Target, a cyclophilin-like fold protein from Sedimentibacter sp.: MQTVNIQAGDKNFTVVMYDNGSAHTIAQEMPFTLNMDDFASQEKVTKLSFDLPSTSTVVPAAINAGYIYLWSGNNLVLFYTTFSNSYSYVPIGYITDVFGLTDALGSDSVEVTFSIK

Starting nanobody, numbered sequentially along the chain: QVQLVESGGGSVQAGGSLRLSCAASGSTLSDYSLAWFRQAPGKGREGVAVINGGSTYADAVKGRFTISQDNAKNTLYLQMNSLKPEDTAMYYCAALRYITAAAFRGGLLGDAYWGQGTQVTVSS

A model of the two together, with the target as the first chain:
């Protein structure tokens, strides 16, 4: 399993990446910075600019704060709230310690930098 | 059990305005978030606006459309200003148990209740 860093503002978070084709491809494109839009005060979302391989989906019964998924090919989502779910996602990774995550992400669009570490 | 009935559609010239209404009722209505979706000819349904803690809009309508809700009357509204021909579509009221970007933007709609729709036609 590979660990990477996410930076939002001056806060850093450690992410554990899953071992699948999409997560691997995303890690190989690092470092990069995304301008992520807020959706419904629960998740930050953006469309990646690069192609991803076809990867198996899951239907997590709960979304947990700090979890990172894909939907519809290359739409990357970082959840920062916890709620019930019935939708399918490609699992990408998760933040090991979410303390301070909501404050770092803020209520609007946010630049998030992903890097190998 | 949720029932949804839309009204307020019609034909309008570009630049005009319309106000859509959705009367919502049902024993489990409180378990759902209400939203507007639309479907243009030959396209899939796409999210237009949703109330979930705040108001979320599709990029194409941001600044022109306003979603609002009157909880006393269980009525959802969509005020549509500065209408463009690209806004021509069947507009649907929807009740969704879970609101995510995947559902709203991606059309990954699981258990949802739908109205029969109201047609909006914007001529140039």
């Amino acid at each position: 399993m590979q660990t990477v860093n996410i930076q939002a503002g001056d806060k850093n978070f450690t992410v554990v990446m899953y071992d699948n084709g999409s997560a691997h491809t995303i890690a190989q494109e690092m470092p990069f910075t995304l301008n992520m839009d807020d959706f419904a005060s629960q998740e930050k979302v953006t469309k990646l600019s690069f192609d991803l391989p076809s990867t198996s989906t899951v239907v997590p019964a709960a979304i947990n704060a700090g979890y990172i998924y894909l939907w519809s090919g290359n739409n990357l989502v970082l959840f920062y709230t916890t709620f019930s779910n019935s939708y399918s996602y490609v699992p990408i990774g998760y933040i090991t310690d979410v303390f301070g995550l909501t404050d770092a992400l803020g209520s609007d669009s946010v630049e998030v930098t992903f890097s190998i570490k | 059990q949720v029932q949804l009935v839309e009204s307020g559609g019609g034909s309008v010239q570009a630049g005009g305005s319309l106000r859509l209404s959705c009367a919502a009722s049902g024993s489990t209505l409180s378990d759902y978030s209400l939203a507007w979706f639309r479907q243009a000819p030959g396209k899939g349904r796409e999210g237009v606006a949703v109330i979930n803690g705040g108001s979320t809009y599709a990029d194409a309508v941001k600044g022109r459309f306003t979603i609002s809700q009157d909880n006393a009357k269980n009525t959802l509204y969509l005020q549509m200003n500065s209408l463009k021909p690209e806004d021509t579509a069947m507009y649907y009221c929807a009740a969704l148990r879970y609101i995510t970007a995947a559902a709203f933007r991606g059309g990954l709609l699981g258990d949802a209740y739908w109205g029969q729709g109201t047609q909006v036609t914007v001529s140039s």

All structures and binding outcomes here are computed predictions, with no measured affinities behind them.

## Mutant 1

In the binder's CDR3, Y98 lies along target residues S84 to Y87, and A101 touches target F39, V45 and W71 while its backbone hydrogen-bonds to E43. What does Y98H/A101K do?

Prediction: Affinity falls sharply, and the starting design remains the baseline. The mutant cannot be placed reliably on the target. A long, charged lysine probably suits alanine's hydrophobic surroundings poorly, though the histidine may also contribute.

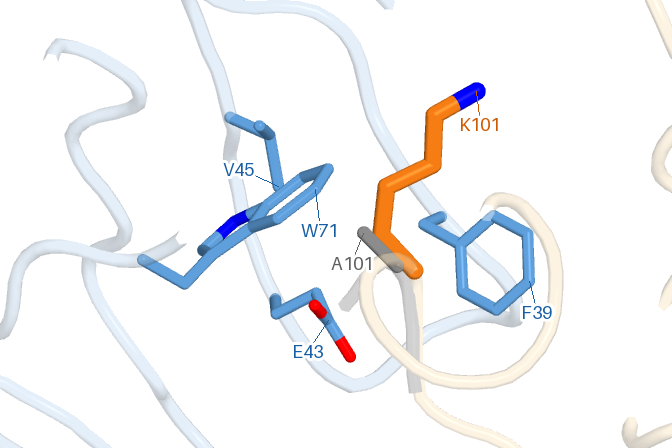
A101K beside target F39, E43, V45 and W71, with the old side chain gray, the new one orange and target residues blue. In every panel, a dashed line is a polar contact in that particular model; the text follows the consensus of the predictions, so the two can differ.

## Mutant 2

Binder I99 touches target F39 and makes a backbone hydrogen bond to Q42, while T100 rests against F83 and Y87. How does I99T/T100V/A101E fare, with the opposite charge at 101?

Prediction: The modelled interaction gets much weaker, with no dependable pose. Glutamate would bring charge into a hydrophobic patch near target E43, a plausible penalty that cannot be separated from the other mutations.

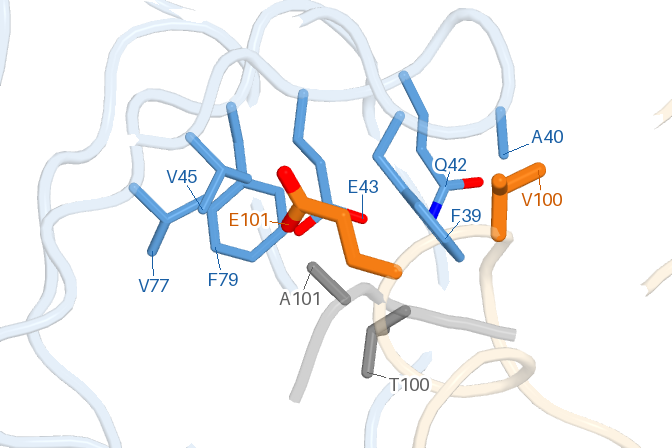
A101E and T100V laid onto the earlier pose, near target F39, E43, V45 and F79.

## Mutant 3

N52 in CDR2 only grazes target A40 and Q42, and A103 in CDR3 touches Y87. What follows from N52S/A103M?

Prediction: Affinity rises, and this becomes the baseline. S52 hydrogen-bonds to target Q42, and M103 keeps the Y87 contact. Binder G53 and G54 gain backbone hydrogen bonds with A40, and V50 reaches F39. Meanwhile, binder Y98 loses its hold on S86 and its bond to Y87, and I99 leaves F39. The smaller serine may let CDR2 settle closer, but methionine could share the credit.

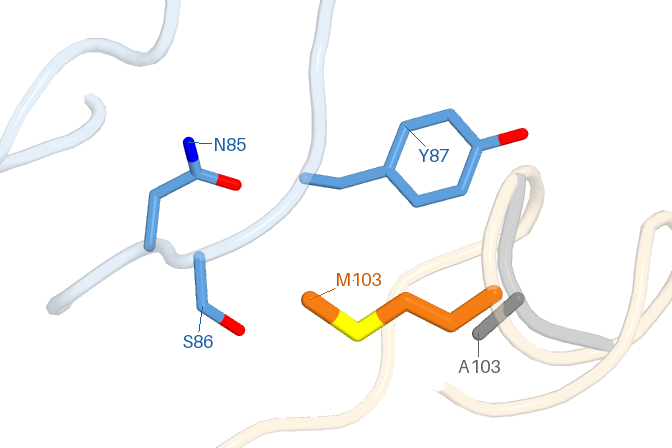
A103M beside target N85, S86 and Y87.

## Mutant 4

Binder S52 now bonds to target Q42, S55 brushes A40, and R105 in CDR3 leans on W71. Where does S52V/S55V/R105S take the design?

Prediction: It is far inferior by the score. The pose shifts, and binder G53, G54 and T56 lose their hydrogen bonds with target A40. V52 only skims A40, V55 has no lasting contact, and S105 hardly reaches W71, S72 and N75, although A101 regains W71. Valine has no hydroxyl to offer Q42, which may help unseat CDR2.

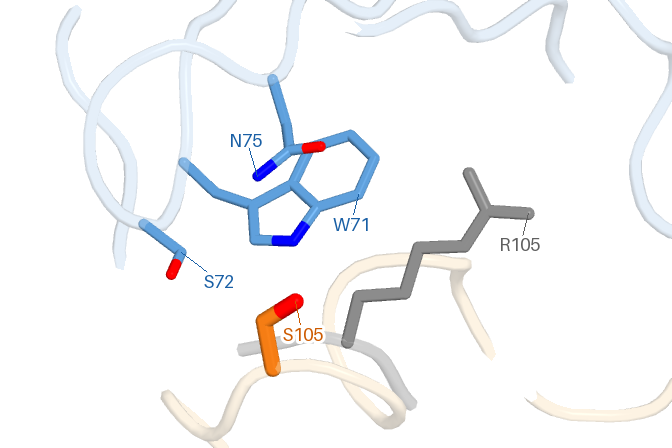
R105S near target W71, S72 and N75, with the old binder laid onto the new pose.

## Mutant 5

Binder A102 sits among target W71, Y87 and Y89, and R105 also contacts W71. How does the interface respond to A102Y/R105K?

Prediction: The pair is expected to be severely damaging, and no convincing complex emerges. Lysine keeps the charge at 105, so the likelier culprit is a tyrosine ring crowding the space that alanine fits.

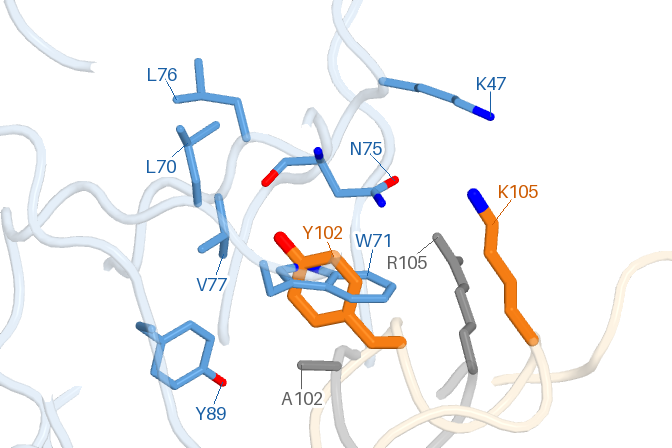
A102Y and R105K laid onto the earlier pose, near target K47, W71, V77 and Y89.

## Mutant 6

Binder A101 touches target F39 and bonds to E43 through its backbone, while M103 lies against Y87. What is the effect of A101P/M103L?

Prediction: These mutations are predicted to weaken binding greatly, leaving the pose uncertain. Proline lacks a backbone NH and restricts the loop's shape, so it could disrupt the bond to E43. Leucine's own effect is unknown.

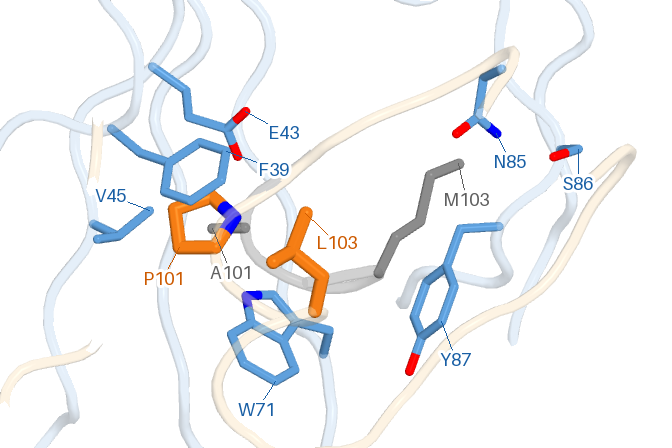
A101P and M103L laid onto the earlier pose, near target F39, E43, W71 and Y87.

## Mutant 7

In CDR2, S52 bonds to target Q42, and G54 pairs its backbone with that of A40. What happens when S52H/G54F puts rings at both positions?

Prediction: A large drop in affinity follows. H52 still bonds to Q42, but F54 trades the A40 bond for contact with S41. Binder G53 and T56 lose their A40 bonds too, and V50 leaves F39 as I99 returns to it. The added bulk probably disturbs the loop's close fit.

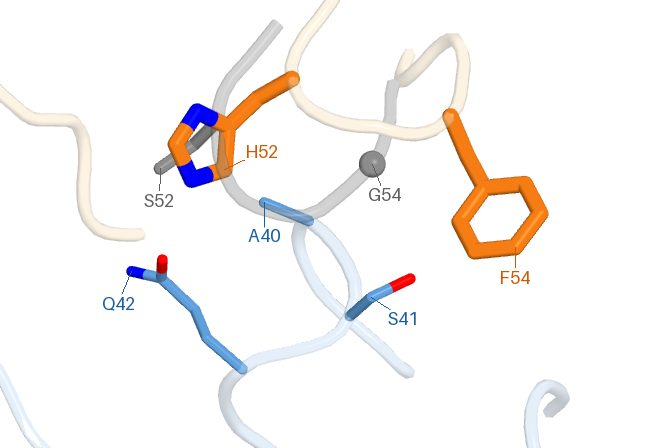
S52H and G54F beside target A40, S41 and Q42.

## Mutant 8

Binder G53 shares a backbone hydrogen bond with target A40, whereas G110 in CDR3 makes no lasting contact. How does G53N/G110P compare?

Prediction: The modelled interaction gets stronger, and both mutations enter the baseline. N53 lies against target S41, hydrogen-bonds to its backbone, and uses its own backbone to bond to Q42. P110 meets S86 and Y87, while binder A101 gains W71 and R105 loses it. Asparagine adds a polar group and proline may stiffen CDR3, so either could be responsible.

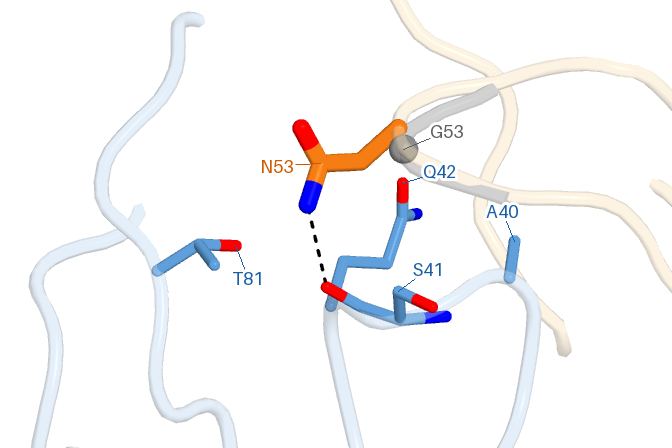
G53N beside target A40, S41, Q42 and T81.

## Mutant 9

Binder T56 touches target F39 and hydrogen-bonds to the A40 backbone, while R97 in CDR3 has no persistent partner. What comes of T56S/R97K?

Prediction: The pair is predicted to be tolerated, with no clear gain, so the baseline stays. S56 keeps both interactions, and K97 merely brushes S84. Threonine's methyl group appears dispensable when the hydroxyl remains.

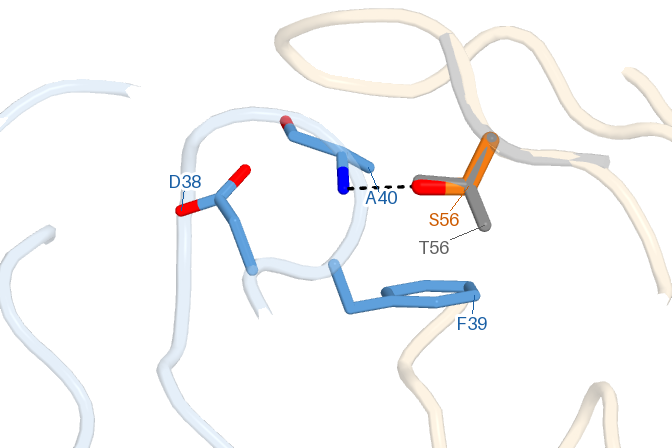
T56S beside target D38, F39 and A40.

## Mutant 10

In CDR3, Y98 now contacts target F83, F104 contacts F39, and P110 contacts S86 and Y87. What does Y98W/F104M/P110A bring?

Prediction: Affinity falls steeply, and the binder adopts a different pose. W98 hydrogen-bonds to target D37 and touches F39, V45 and T46. M104 moves to W71, and A110 has no steady partner. Losing the phenylalanine and proline contacts may undermine the earlier arrangement, but the rearrangement obscures individual effects.

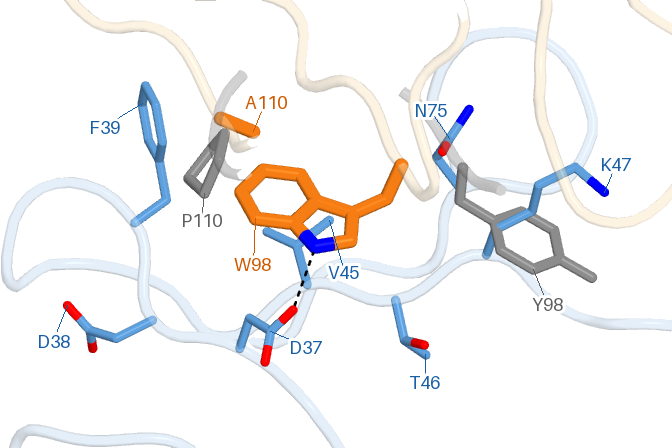
Y98W and P110A with the old binder laid onto the new pose, showing target D37, F39, V45 and T46.

## Mutant 11

Binder R97 has no regular contact, Y98 rests on target F83, and R105 only skims V45 and W71. How does R97K/Y98G/R105Y perform?

Prediction: It is superior by the score, and all three mutations are carried forward. Y105 settles against target F39 and W71, K97 grazes S84, and G98 scarcely reaches F83 and S84. Binder N53 loses its Q42 bond, and A101 loses W71. Tyrosine plausibly suits this aromatic patch better than arginine, though removing the ring at 98 may also help. R97K was already part of a neutral mutant, making it a less likely cause.

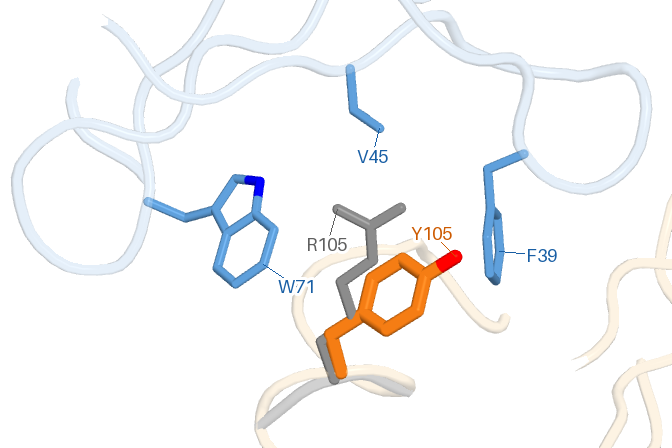
R105Y beside target F39, V45 and W71.

## Mutant 12

Binder G54 bonds backbone to backbone with target A40, and L108 in CDR3 touches Y87. What changes with G54S/L108F?

Prediction: Affinity is essentially unchanged, and the baseline stands. S54 keeps the A40 bond and adds hydrogen bonds to S41, while N53 gains a backbone bond with A40. F108, however, makes only faint contact with Y87. Gains in one loop may offset a loss in the other.

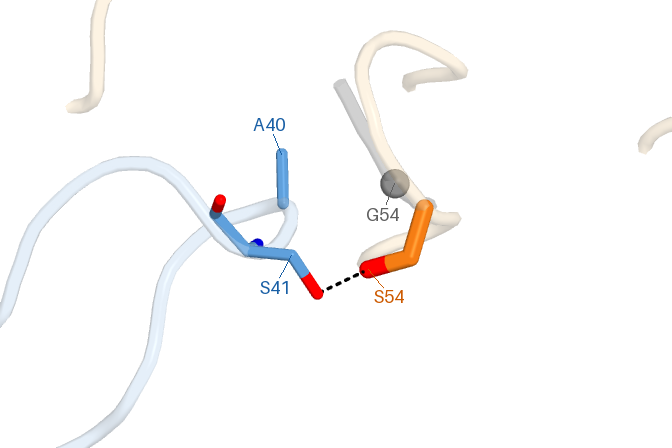
G54S beside target A40 and S41.

## Mutant 13

Binder A101 still touches target F39 and bonds to E43, while P110 rests on S86 and bonds to it through its backbone. What do the aromatic side chains of A101F/P110Y do?

Prediction: They are predicted to weaken binding. F101 keeps the E43 bond and touches F39, V45 and W71, but binder Y105 loses W71, and Y110 finds no stable contact. The new ring at 101 may compete with Y105, and losing the hold on S86 probably costs something too.

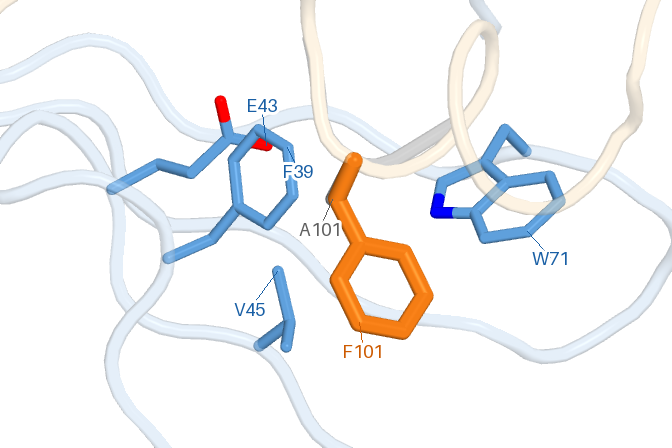
A101F beside target F39, E43, V45 and W71.

## Mutant 14

V50 in CDR2 touches target F39, and I99 bonds to Q42 through its backbone. What is the result of V50L/I99K?

Prediction: The modelled interaction gets far weaker. K99 keeps the backbone bond, but L50 slips off F39. Binder T56 loses its bond to A40, P110 its bond to S86, and L108 its contact with Y87. The altered shape at 50 or the charge at 99 may disturb both loops, though the contacts do not settle which.

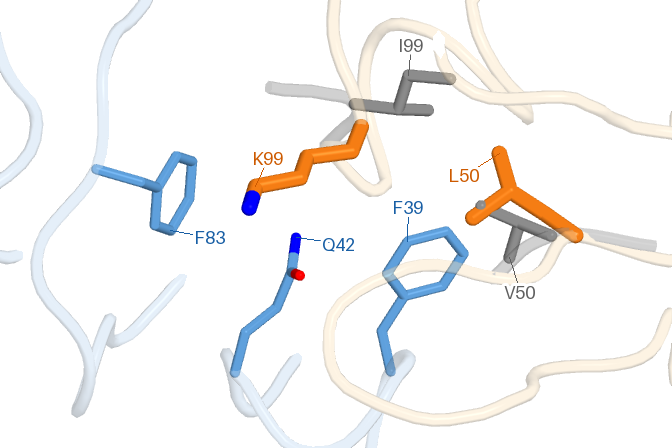
I99K and V50L near target F39, Q42 and F83.

## Mutant 15

Binder T56 engages target F39 and the A40 backbone, and P110 holds S86. How does T56Y/P110G turn out?

Prediction: The combination is expected to be highly damaging. Y56 touches F39 and A40 and still bonds to the A40 backbone, but S52 loses its bond to Q42, G54 loses its bond to A40, and N53 switches from S41 to A40. G110 only brushes S86. The large ring probably displaces CDR2, while glycine may loosen CDR3.

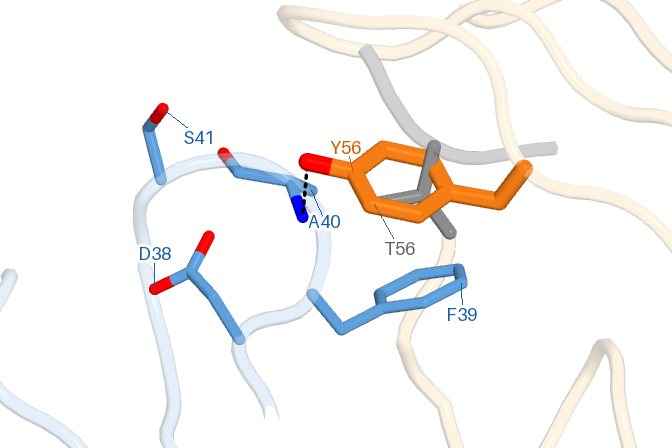
T56Y beside target D38, F39, A40 and S41.

## Mutant 16

S55 in CDR2 lightly touches target A40, as L96 in CDR3 does S86. What does S55N/L96S yield?

Prediction: Affinity stays about level, and neither mutation is kept. N55 remains a marginal contact, and S96 has no consistent one. Binder D111 gains S86, while L108 loses Y87 and P110 loses its S86 bond. Both mutated positions seem peripheral.

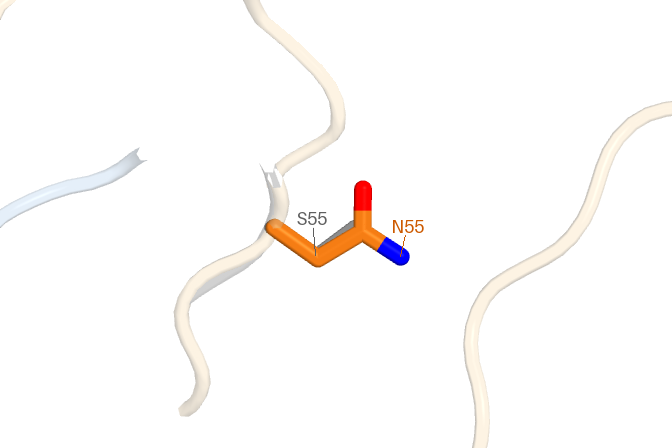
S55N, with no target residue close enough to be drawn.

## What this target wants

The best design is mutant 11, which carries N52S/G53N/R97K/Y98G/A103M/R105Y/G110P and has a confidently modelled interface and much higher predicted affinity than the start.

Final sequence: QVQLVESGGGSVQAGGSLRLSCAASGSTLSDYSLAWFRQAPGKGREGVAVISNGSTYADAVKGRFTISQDNAKNTLYLQMNSLKPEDTAMYYCAALKGITAAMFYGGLLPDAYWGQGTQVTVSS

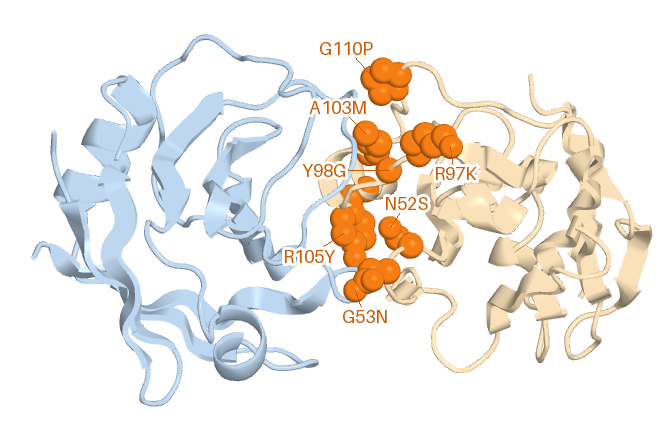
The final complex, with the target pale blue, the binder pale orange and side chains that differ from the start as orange spheres.

The predictions favor hydrophobic and aromatic cover for target F39, supplied by binder V50, T56, A101, F104 and Y105, the last also reaching W71. Along target A40 to Q42, they favor compact CDR2 residues that make hydrogen bonds: S52, N53, glycine or serine at 54, and threonine or serine at 56.

In CDR3, the backbones of I99 and A101 bond to target Q42 and E43, while T100 touches F79 and F83 and bonds to Y89. A small A102 fits among target W71, Y87 and Y89, and the nonpolar M103, L108 and P110 cover S86 and Y87.

Most of these preferences are inferred from combined mutations. With that caution, the predictions favor avoiding charge or proline at 101, rings at 101 and 102, bulk at 52, 54 and 56, and replacement of V50, I99 or P110.